# Antibody Fv mutants against a polymerase beta nucleotidyltransferase domain-containing protein

The target was a polymerase beta nucleotidyltransferase domain-containing protein from Actinomycetes.

Target sequence: MYRPLSELMSVSFGPVPVLTDALAGLEGVERAYIYGSWAARYNGEPGLPPADVDVLVVGAPDADAIFDLAEEASRRLRREVNVHRVSAAAWEARTDDPFLTSVRGRPLVRLNLDLEAQ

Starting Fv, numbered sequentially along each chain: VH: QVHLVQSGAEVKKPGASVKVSCKASGYTFTKYNIHWVRQAPGQRLEWMGWILMGFDITRYSQKFQDRVTITRDTSASTAYMELSSLRSEDTAVYYCALVLGRKGSPGFDIWGQGTMVTVSS VL: DIVMTQSPDSLAVSLGERATINCKSSQNLYHSDVGKNALAWYQQKPGQPPKLLFYWVSTRASGVPDRFSGSGSGTDFTLTISSLQAEDVAVYYCHQRLEQPYTFGGGTKVEIK

Computed backbone of the complex, before any changes:
Amino acid sequence: MYRPLSELMSVSFGPVPVLTDALAGLEGVERAYIYGSWAARYNGEPGLPPADVDVLVVGAPDADAIFDLAEEASRRLRREVNVHRVSAAAWEARTDDPFLTSVRGRPLVRLNLDLEAQ
Amino acid sequence: QVHLVQSGAEVKKPGASVKVSCKASGYTFTKYNIHWVRQAPGQRLEWMGWILMGFDITRYSQKFQDRVTITRDTSASTAYMELSSLRSEDTAVYYCALVLGRKGSPGFDIWGQGTMVTVSS
Amino acid sequence: DIVMTQSPDSLAVSLGERATINCKSSQNLYHSDVGKNALAWYQQKPGQPPKLLFYWVSTRASGVPDRFSGSGSGTDFTLTISSLQAEDVAVYYCHQRLEQPYTFGGGTKVEIK
């Protein structure tokens, strides 16, 4: 028999370690989250396996670096990685931006970018 | 502590290649990207390019794009910069450097000691 | 490419006096997402790699003495040493990190008069 696809994706090979490694050293990234259907599945909402991985990057990283990382992450994860960047000011202000309101109102998976603690 | 240690000085003839190593210690090697910067004697610093450690992606300054190759060996915690078709104007000190800060450190916090490359006939 | 122009090329200052180093960029260095100018300063002594002094114009790097200060905005930036010490003899570089290629100024050599 076989295990549920969502369990295998969460435990064995998942976007969290791949994206954490990619973003951890990138200058200008203050915080990063996975949102959308993948984050919903990760937090226990039932549904179809996510087709895409939606990533929110808070900060001001180099745009070419973000593009390259998203393209390579898509190849490694074998599914589309969509990166949306927002400034730290916009994220902290909690404006009435419909997109940010929607993202904040649903499950998020925060990436732990600060792995070097000594 | 985060440290970058570079290979020793080299003397090369025009047309040759040089490969400079940059060994990292004190952190998980893939956490920080490595930049390469050179400085000809008495001249300003020049950014050459970088390697994004997470996915081994490189970007080069257009000036060096046709001649520079930046690579890494994760098992050795070492980055490399290779410059081909050397000319006398490539005589310089070559540095590796990295940025520690995520939020507020756009400057290069950590530098290797530098590697002098002399190109002469 | 963003061109960074420093002045003067060299500066002779008596111990205890003020040294002022100017840097001008060919484009505005304001980063709208951060709300700050993407300008750093380095000190370089003979035979040594550069040492970071300031980033975001005026944010002090660890271990940089209080006599150093950074200021400016837009295209005009200044590094000031309020009371020159013997150990401050070095070449100083400004550096922009708004867009690649990241470019440096030509340097200002500070000497004791």
């Amino acid at each position: 028999m076989y295990r549920p696809l969502s369990e295998l994706m969460s435990v064995s090979f998942g976007p969290v370690p791949v994206l954490t490694d990619a973003l951890a050293g990138l200058e200008g990234v203050e915080r990063a989250y996975i949102y959308g259907s993948w984050a919903a599945r990760y937090n226990g909402e039932p549904g179809l396996p996510p087709a895409d991985v939606d990533v929110l990057v808070v900060g001001a990283p180099d745009a070419d670096a973000i593009f390259d990382l998203a393209e390579e992450a898509s190849r490694r994860l074998r599914r589309e990685v969509n990166v949306h960047r927002v400034s730290a000011a916009a994220w902290e202000a909690r404006t009435d931006d419909p997109f940010l309101t929607s993202v904040r109102g649903r499950p998020l998976v925060r990436l732990n970018l600060d792995l070097e603690a000594q | 502590q985060v440290h970058l240690v570079q290979s020793g000085a080299e003397v090369k003839k025009p047309g040759a290649s040089v490969k400079v190593s940059c060994k990292a210690s004190g952190y998980t090697f893939t956490k920080y990207n490595i930049h390469w910067v050179r400085q000809a004697p008495g001249q300003r610093l020049e950014w050459m390019g970088w390697i994004l450690m997470g996915f081994d992606i490189t970007r080069y300054s257009q000036k060096f794009q046709d001649r520079v190759t930046i690579t890494r060996d994760t098992s050795a915690s070492t980055a490399y910069m290779e410059l081909s078709s050397l000319r006398s104007e490539d005589t310089a000190v070559y540095y590796c450097a990295l940025v520690l800060g995520r939020k507020g450190s756009p400057g290069f916090d950590i530098w290797g000691q530098g590697t002098m490359v002399t190109v002469s006939s | 490419d963003i061109v960074m122009t420093q002045s003067p090329d060299s500066l002779a200052v008596s111990l205890g006096e003020r040294a002022t180093i100017n840097c001008k960029s060919s484009q505005n260095l304001y980063h709208s997402d951060v709300g700050k100018n993407a300008l750093a300063w380095y000190q370089q002594k003979p035979g040594q790699p550069p040492k970071l002094l300031f980033y975001w114009v005026s944010t002090r790097a660890s271990g940089v003495p209080d006599r150093f200060s950074g200021s400016g905005s837009g295209t005009d930036f200044t590094l000031t040493i309020s009371s020159l010490q013997a150990e401050d003899v070095a070449v100083y570089y400004c550096h922009q990190r708004l867009e690649q290629p990241y470019t440096f100024g030509g340097g200002t050599k500070v000497e004791i008069k």

All structures and effects on binding described here were computed, not measured.

## 1. Heavy Val99→Tyr and light Asp33→Val

Heavy Val99 in CDR-H3 rested against target Glu27, while light Asp33 in CDR-L1 formed a salt bridge with target Arg85 and touched Ser87. The mutant underperformed the starting baseline in silico. No reliable complex was modelled, so crowding by tyrosine and loss of the charge pair were only possible explanations.

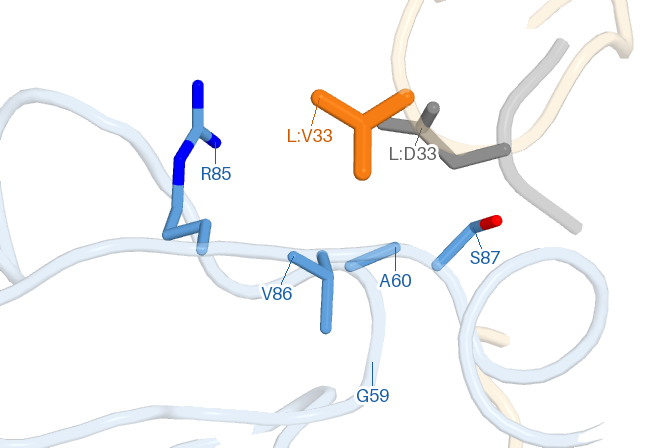
Light Asp33→Val, with the old side chain in gray, the new in orange, and target residues including Arg85 and Ser87 in blue. Throughout, dashed lines are the polar contacts of just the one model drawn; the description keeps to bonds found in a majority of the models.

## 2. Heavy Asn33→His and Phe55→Tyr

Heavy Asn33 in CDR-H1 hydrogen-bonded to the backbone of target Gly25. Heavy Phe55 in CDR-H2 lay against a helical patch of target Val18, Ala22, Leu69, Glu72, Ala73 and Arg76. The pair was predicted to be deleterious. The mutant could not be placed with confidence; histidine may have disturbed the hydrogen bond, or the added hydroxyl may have suited the largely nonpolar patch poorly.

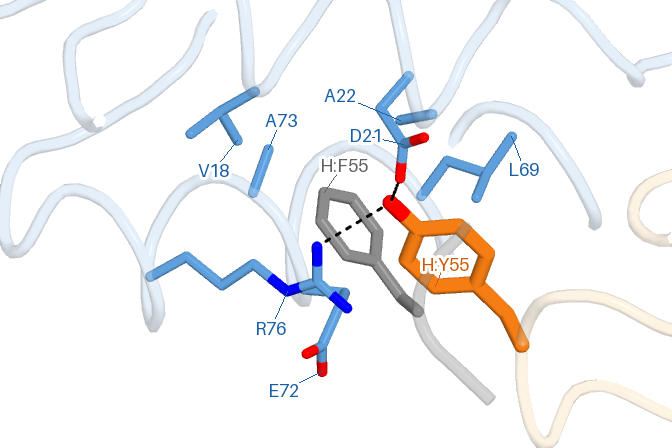
Heavy Phe55→Tyr with target Val18, Ala22, Leu69, Glu72, Ala73 and Arg76.

## 3. Heavy Gly54→Tyr and Phe55→Ile

Heavy Gly54 in CDR-H2 grazed target Asp21, Ala22 and Arg76, beside heavy Phe55 on the helical patch. The result was a predicted loss, again without a dependable binding geometry. Tyrosine may have been too bulky, or branched isoleucine a poor substitute for the flat ring.

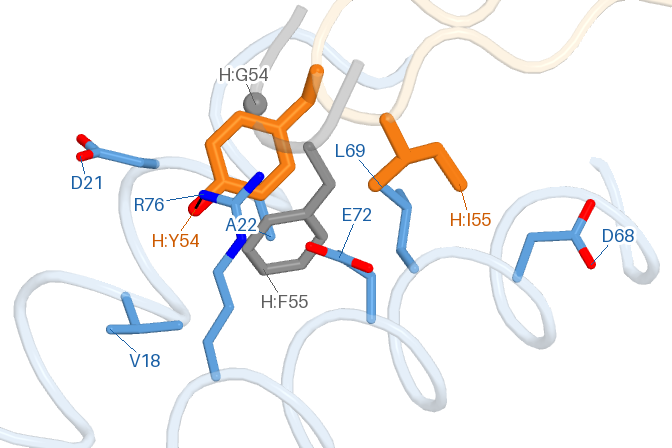
Heavy Gly54→Tyr and Phe55→Ile with target Asp21, Ala22, Leu69 and Arg76.

## 4. Heavy Gly54→Ala

Heavy Gly54, with its marginal contacts to target Asp21, Ala22 and Arg76, was here changed alone. The mutation was predicted to be beneficial and entered the baseline. Alanine settled against target Asp21 and Ala22. Its methyl group probably filled a small gap beside the helix and may also have stiffened the loop.

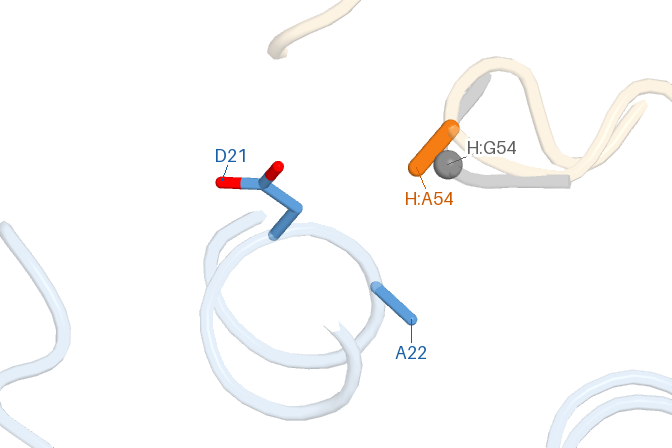
Heavy Gly54→Ala with target Asp21 and Ala22.

## 5. Heavy Lys31→His and Asn33→Thr

In the baseline's CDR-H1, heavy Lys31 only brushed target Gly25 and Glu116, and heavy Asn33 hydrogen-bonded to the Gly25 backbone. A large predicted gain made this mutant the baseline.

Heavy His31 hydrogen-bonded to target Asp21 and lay against it and Ala24. Heavy Thr33 kept a bond to target Gly25, added another between the two backbones, and touched Glu27. Nearby, heavy His35 and Leu52 gained contact with the target's Gly25–Glu27 loop, although heavy Trp50, Phe55 and Ile57 each lost an interaction. A closer fit along this loop probably contributed, but neither mutation could be credited alone.

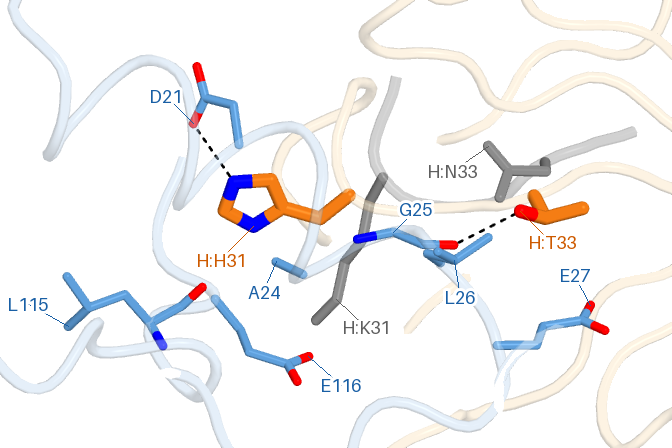
Heavy Lys31→His and Asn33→Thr with target Asp21, Ala24, Gly25 and Glu27.

## 6. Heavy Leu100→Tyr and Pro106→Phe

Neither original CDR-H3 residue contacted the target consistently. The mutant outperformed the baseline in silico and replaced it. Heavy Phe106 covered target Glu27 and Gly28, whereas heavy Tyr100 scarcely reached target Glu116. Heavy Lys103 gained hydrogen bonds to the backbones of target Ala24 and Gly28, as heavy Arg102 released Ala24. The phenyl ring plausibly suited the exposed backbone around glycine, though its effect was not isolated.

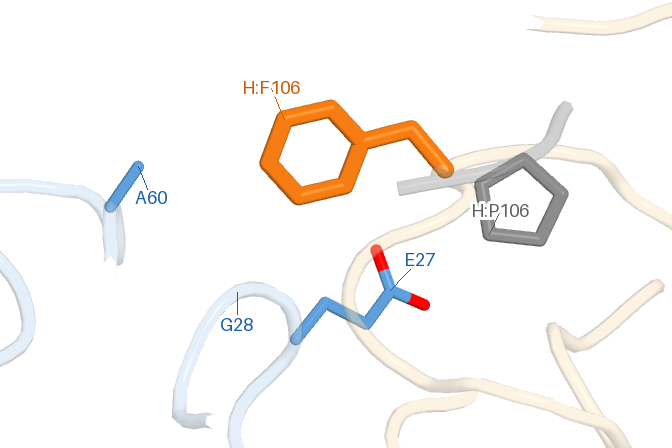
Heavy Pro106→Phe with target Glu27, Gly28 and Ala60.

## 7. Heavy Ala54→Asp

Heavy Ala54 touched target Asp21 and Ala22, and its backbone hydrogen-bonded to target Arg76. The mutation was predicted to be strongly damaging. Aspartate formed a salt bridge with target Arg76 but also sat close to Asp21. Repulsion and the cost of partly burying a charge probably outweighed the new bridge.

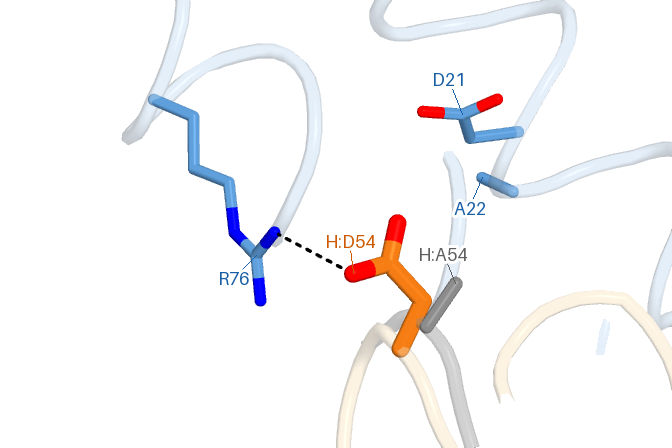
Heavy Ala54→Asp with target Asp21, Ala22 and Arg76.

## 8. Heavy Tyr32→His

Heavy Tyr32 in CDR-H1 made only glancing contact with target Gly25 and Glu116. The mutation was predicted to be neutral and was not retained. Histidine made the same faint contacts, suggesting that neither ring contributed much to the interface.

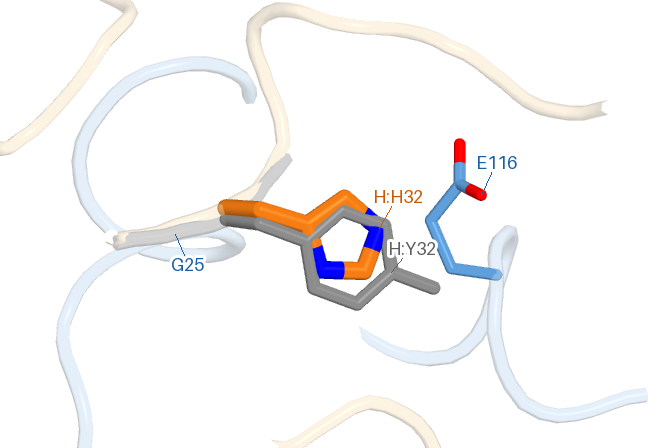
Heavy Tyr32→His with target Gly25 and Glu116.

## 9. Heavy Ala54→Gly and Arg59→Pro

Heavy Ala54 sat against target Asp21 and Ala22. Heavy Arg59, also in CDR-H2, formed a salt bridge with target Asp68 and hydrogen-bonded to the Asp64 backbone. Together the mutations gave a large predicted loss. Glycine merely skimmed target Arg76, and proline made no lasting contact. Reversing the earlier alanine mutation probably explained part of the loss, and removing arginine from an acidic helix plausibly added to it.

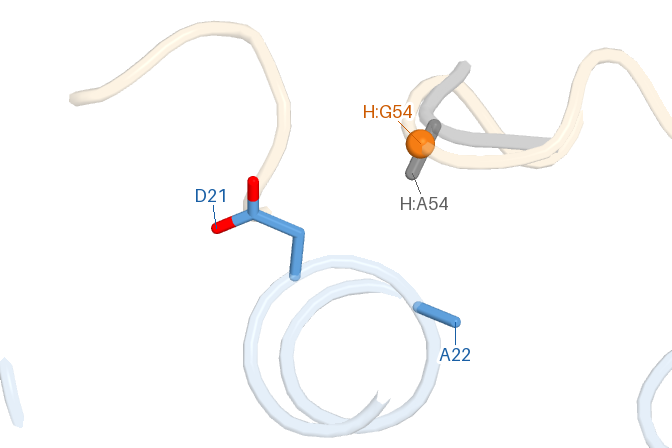
Heavy Ala54→Gly with target Asp21 and Ala22.

## 10. Heavy Tyr32→His and Gly104→Ile

Heavy Tyr32 lightly touched target Gly25 and Glu116, as heavy Gly104 in CDR-H3 did target Gly28. The pair was predicted to be tolerated, with no clear gain, and the baseline stood. Histidine remained peripheral, while isoleucine lay against target Gly28 and Glu30. The contacts did not explain why this added packing brought no advantage.

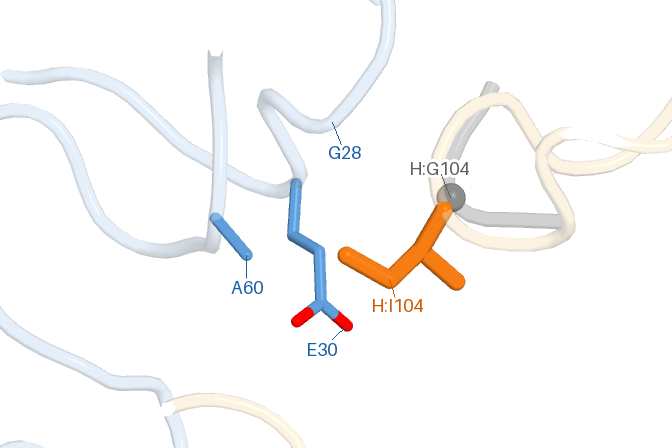
Heavy Gly104→Ile with target Gly28, Glu30 and Ala60.

## 11. Heavy Thr33→Gln and Phe55→Leu

Heavy Thr33 engaged target Gly25 and Glu27, and heavy Phe55 spanned the helical patch. The mutant was predicted to be neutral and was not carried forward. Glutamine preserved the backbone pairing with target Gly25 and hydrogen-bonded to the Glu27 backbone. Leucine covered less of the patch but still met target Ala22, Leu69 and Glu72. Each may have done enough of its predecessor's job, or a gain from one may have masked a loss from the other.

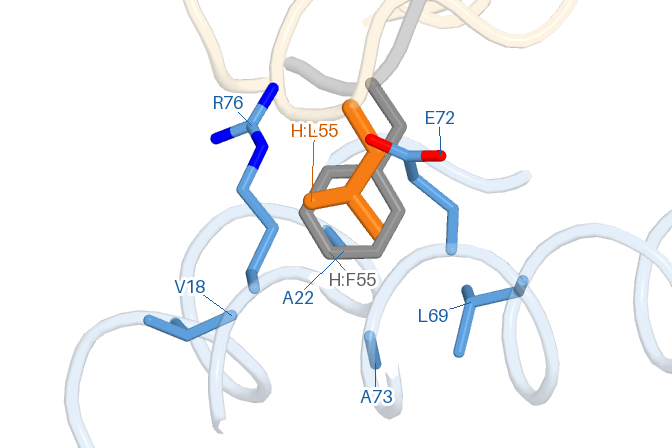
Heavy Phe55→Leu with target Val18, Ala22, Leu69 and Glu72.

## 12. Heavy Tyr32→Arg and Phe55→Asn

Heavy Tyr32 lay at the edge of target Gly25 and Glu116, whereas heavy Phe55 contacted the helical patch broadly. These mutations were expected to hurt substantially. Arginine hardly engaged the target, asparagine retained only target Glu72, and heavy Ala54 lost its hydrogen bond to target Arg76. Loss of hydrophobic cover at heavy position 55 was the likelier cause, although it was not tested separately.

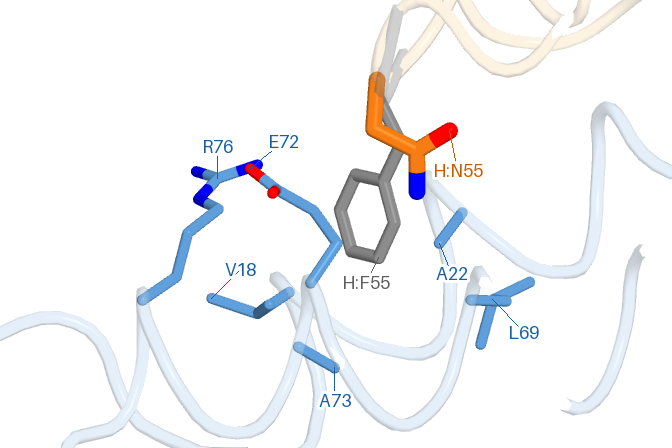
Heavy Phe55→Asn with target Val18, Ala22, Leu69, Glu72 and Arg76.

## 13. Heavy Leu52→Tyr and Ile57→Ala

In CDR-H2, heavy Leu52 touched target Gly25, and heavy Ile57 rested on target Asp68 and Leu69. The mutant underperformed the baseline by a wide margin in silico. Tyrosine hydrogen-bonded to the backbones of target Ala22, Gly25 and Leu26, but heavy Ala57 only just reached target Asp68. Heavy Ala54 also lost its packing against target Asp21 and Ala22, and heavy Phe55 left target Val18. The added bulk, the truncation or both may have shifted CDR-H2 on the helices.

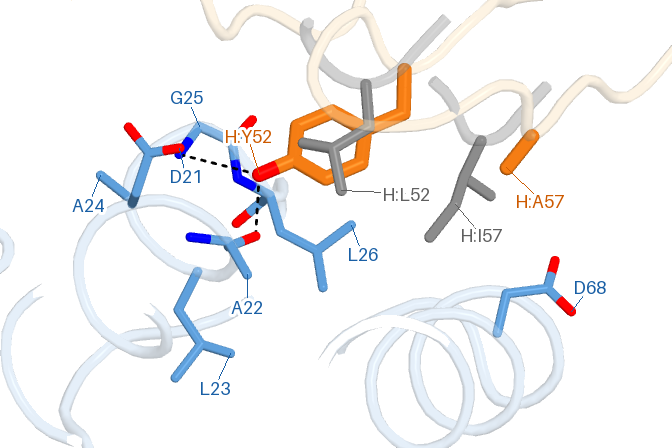
Heavy Leu52→Tyr and Ile57→Ala with target Ala22, Gly25, Leu26 and Asp68.

## 14. Heavy His31→Thr and Trp50→Met

Heavy His31 hydrogen-bonded to target Asp21 and touched Ala24 and Glu116, while heavy Trp50 in CDR-H2 lay against target Ala65. The combination was predicted to be deleterious. Threonine still touched target Asp21 but without the hydrogen bond, and methionine had no persistent contact. Both smaller side chains probably lacked the reach or shape of the rings they replaced.

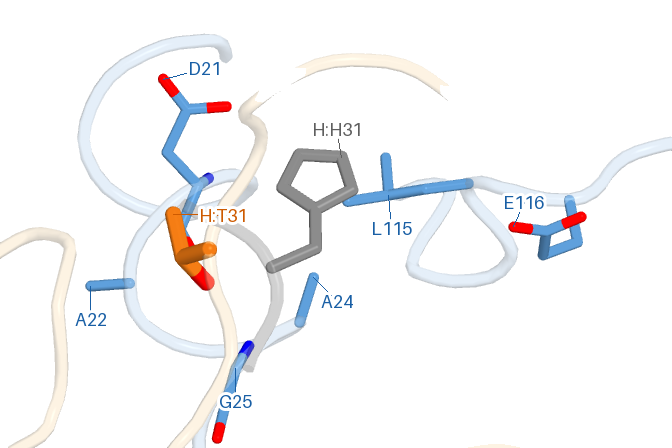
Heavy His31→Thr with target Asp21, Ala24 and Glu116.

## Final design and what the predictions favored

Mutant 6 was the best design, carrying heavy Lys31→His, Asn33→Thr, Gly54→Ala, Leu100→Tyr and Pro106→Phe. It showed a large predicted gain over the starting Fv, with a confidently modelled interface.

Final Fv: VH: QVHLVQSGAEVKKPGASVKVSCKASGYTFTHYTIHWVRQAPGQRLEWMGWILMAFDITRYSQKFQDRVTITRDTSASTAYMELSSLRSEDTAVYYCALVYGRKGSFGFDIWGQGTMVTVSS VL: DIVMTQSPDSLAVSLGERATINCKSSQNLYHSDVGKNALAWYQQKPGQPPKLLFYWVSTRASGVPDRFSGSGSGTDFTLTISSLQAEDVAVYYCHQRLEQPYTFGGGTKVEIK

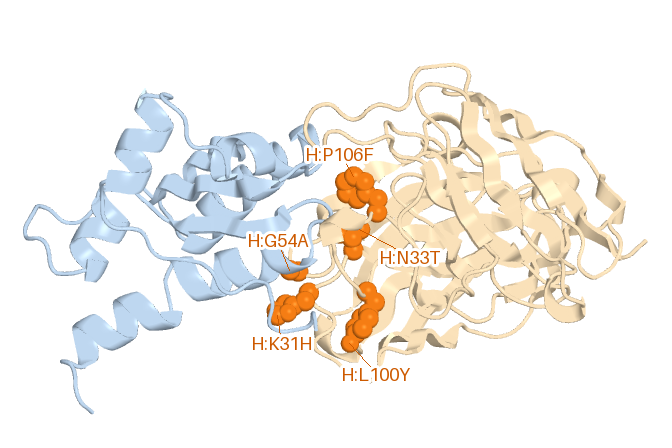
The final complex, with the target in pale blue, the binder in pale orange, and side chains that differ from the start as orange spheres.

The predictions favored a binder that followed the target's Gly25–Gly28 loop closely and covered the adjoining helices. Heavy Thr33 and Lys103 hydrogen-bonded to the loop's backbone, and aromatic heavy Phe106 lay across it. Heavy His35, heavy Val99 and light Arg97 gave target Glu27 a hydrogen bond, packing and an opposite charge.

On the helices, the preferred heavy-chain residues were a hydrogen-bonding histidine at 31, a small uncharged alanine at 54, and hydrophobic side chains at 50, 55 and 57. At 55 this meant phenylalanine, or leucine when paired with heavy Gln33. Salt bridges joined heavy Arg59 to target Asp68 and light Asp33 to target Arg85.

The predictions argued most directly against a negative charge at heavy 54, beside target Asp21. With less certainty, the paired mutations also disfavored polar groups at heavy 55, tyrosine at heavy 52, 54 or 99, smaller residues at heavy 31, 50 or 57, and removal of either of those salt bridges.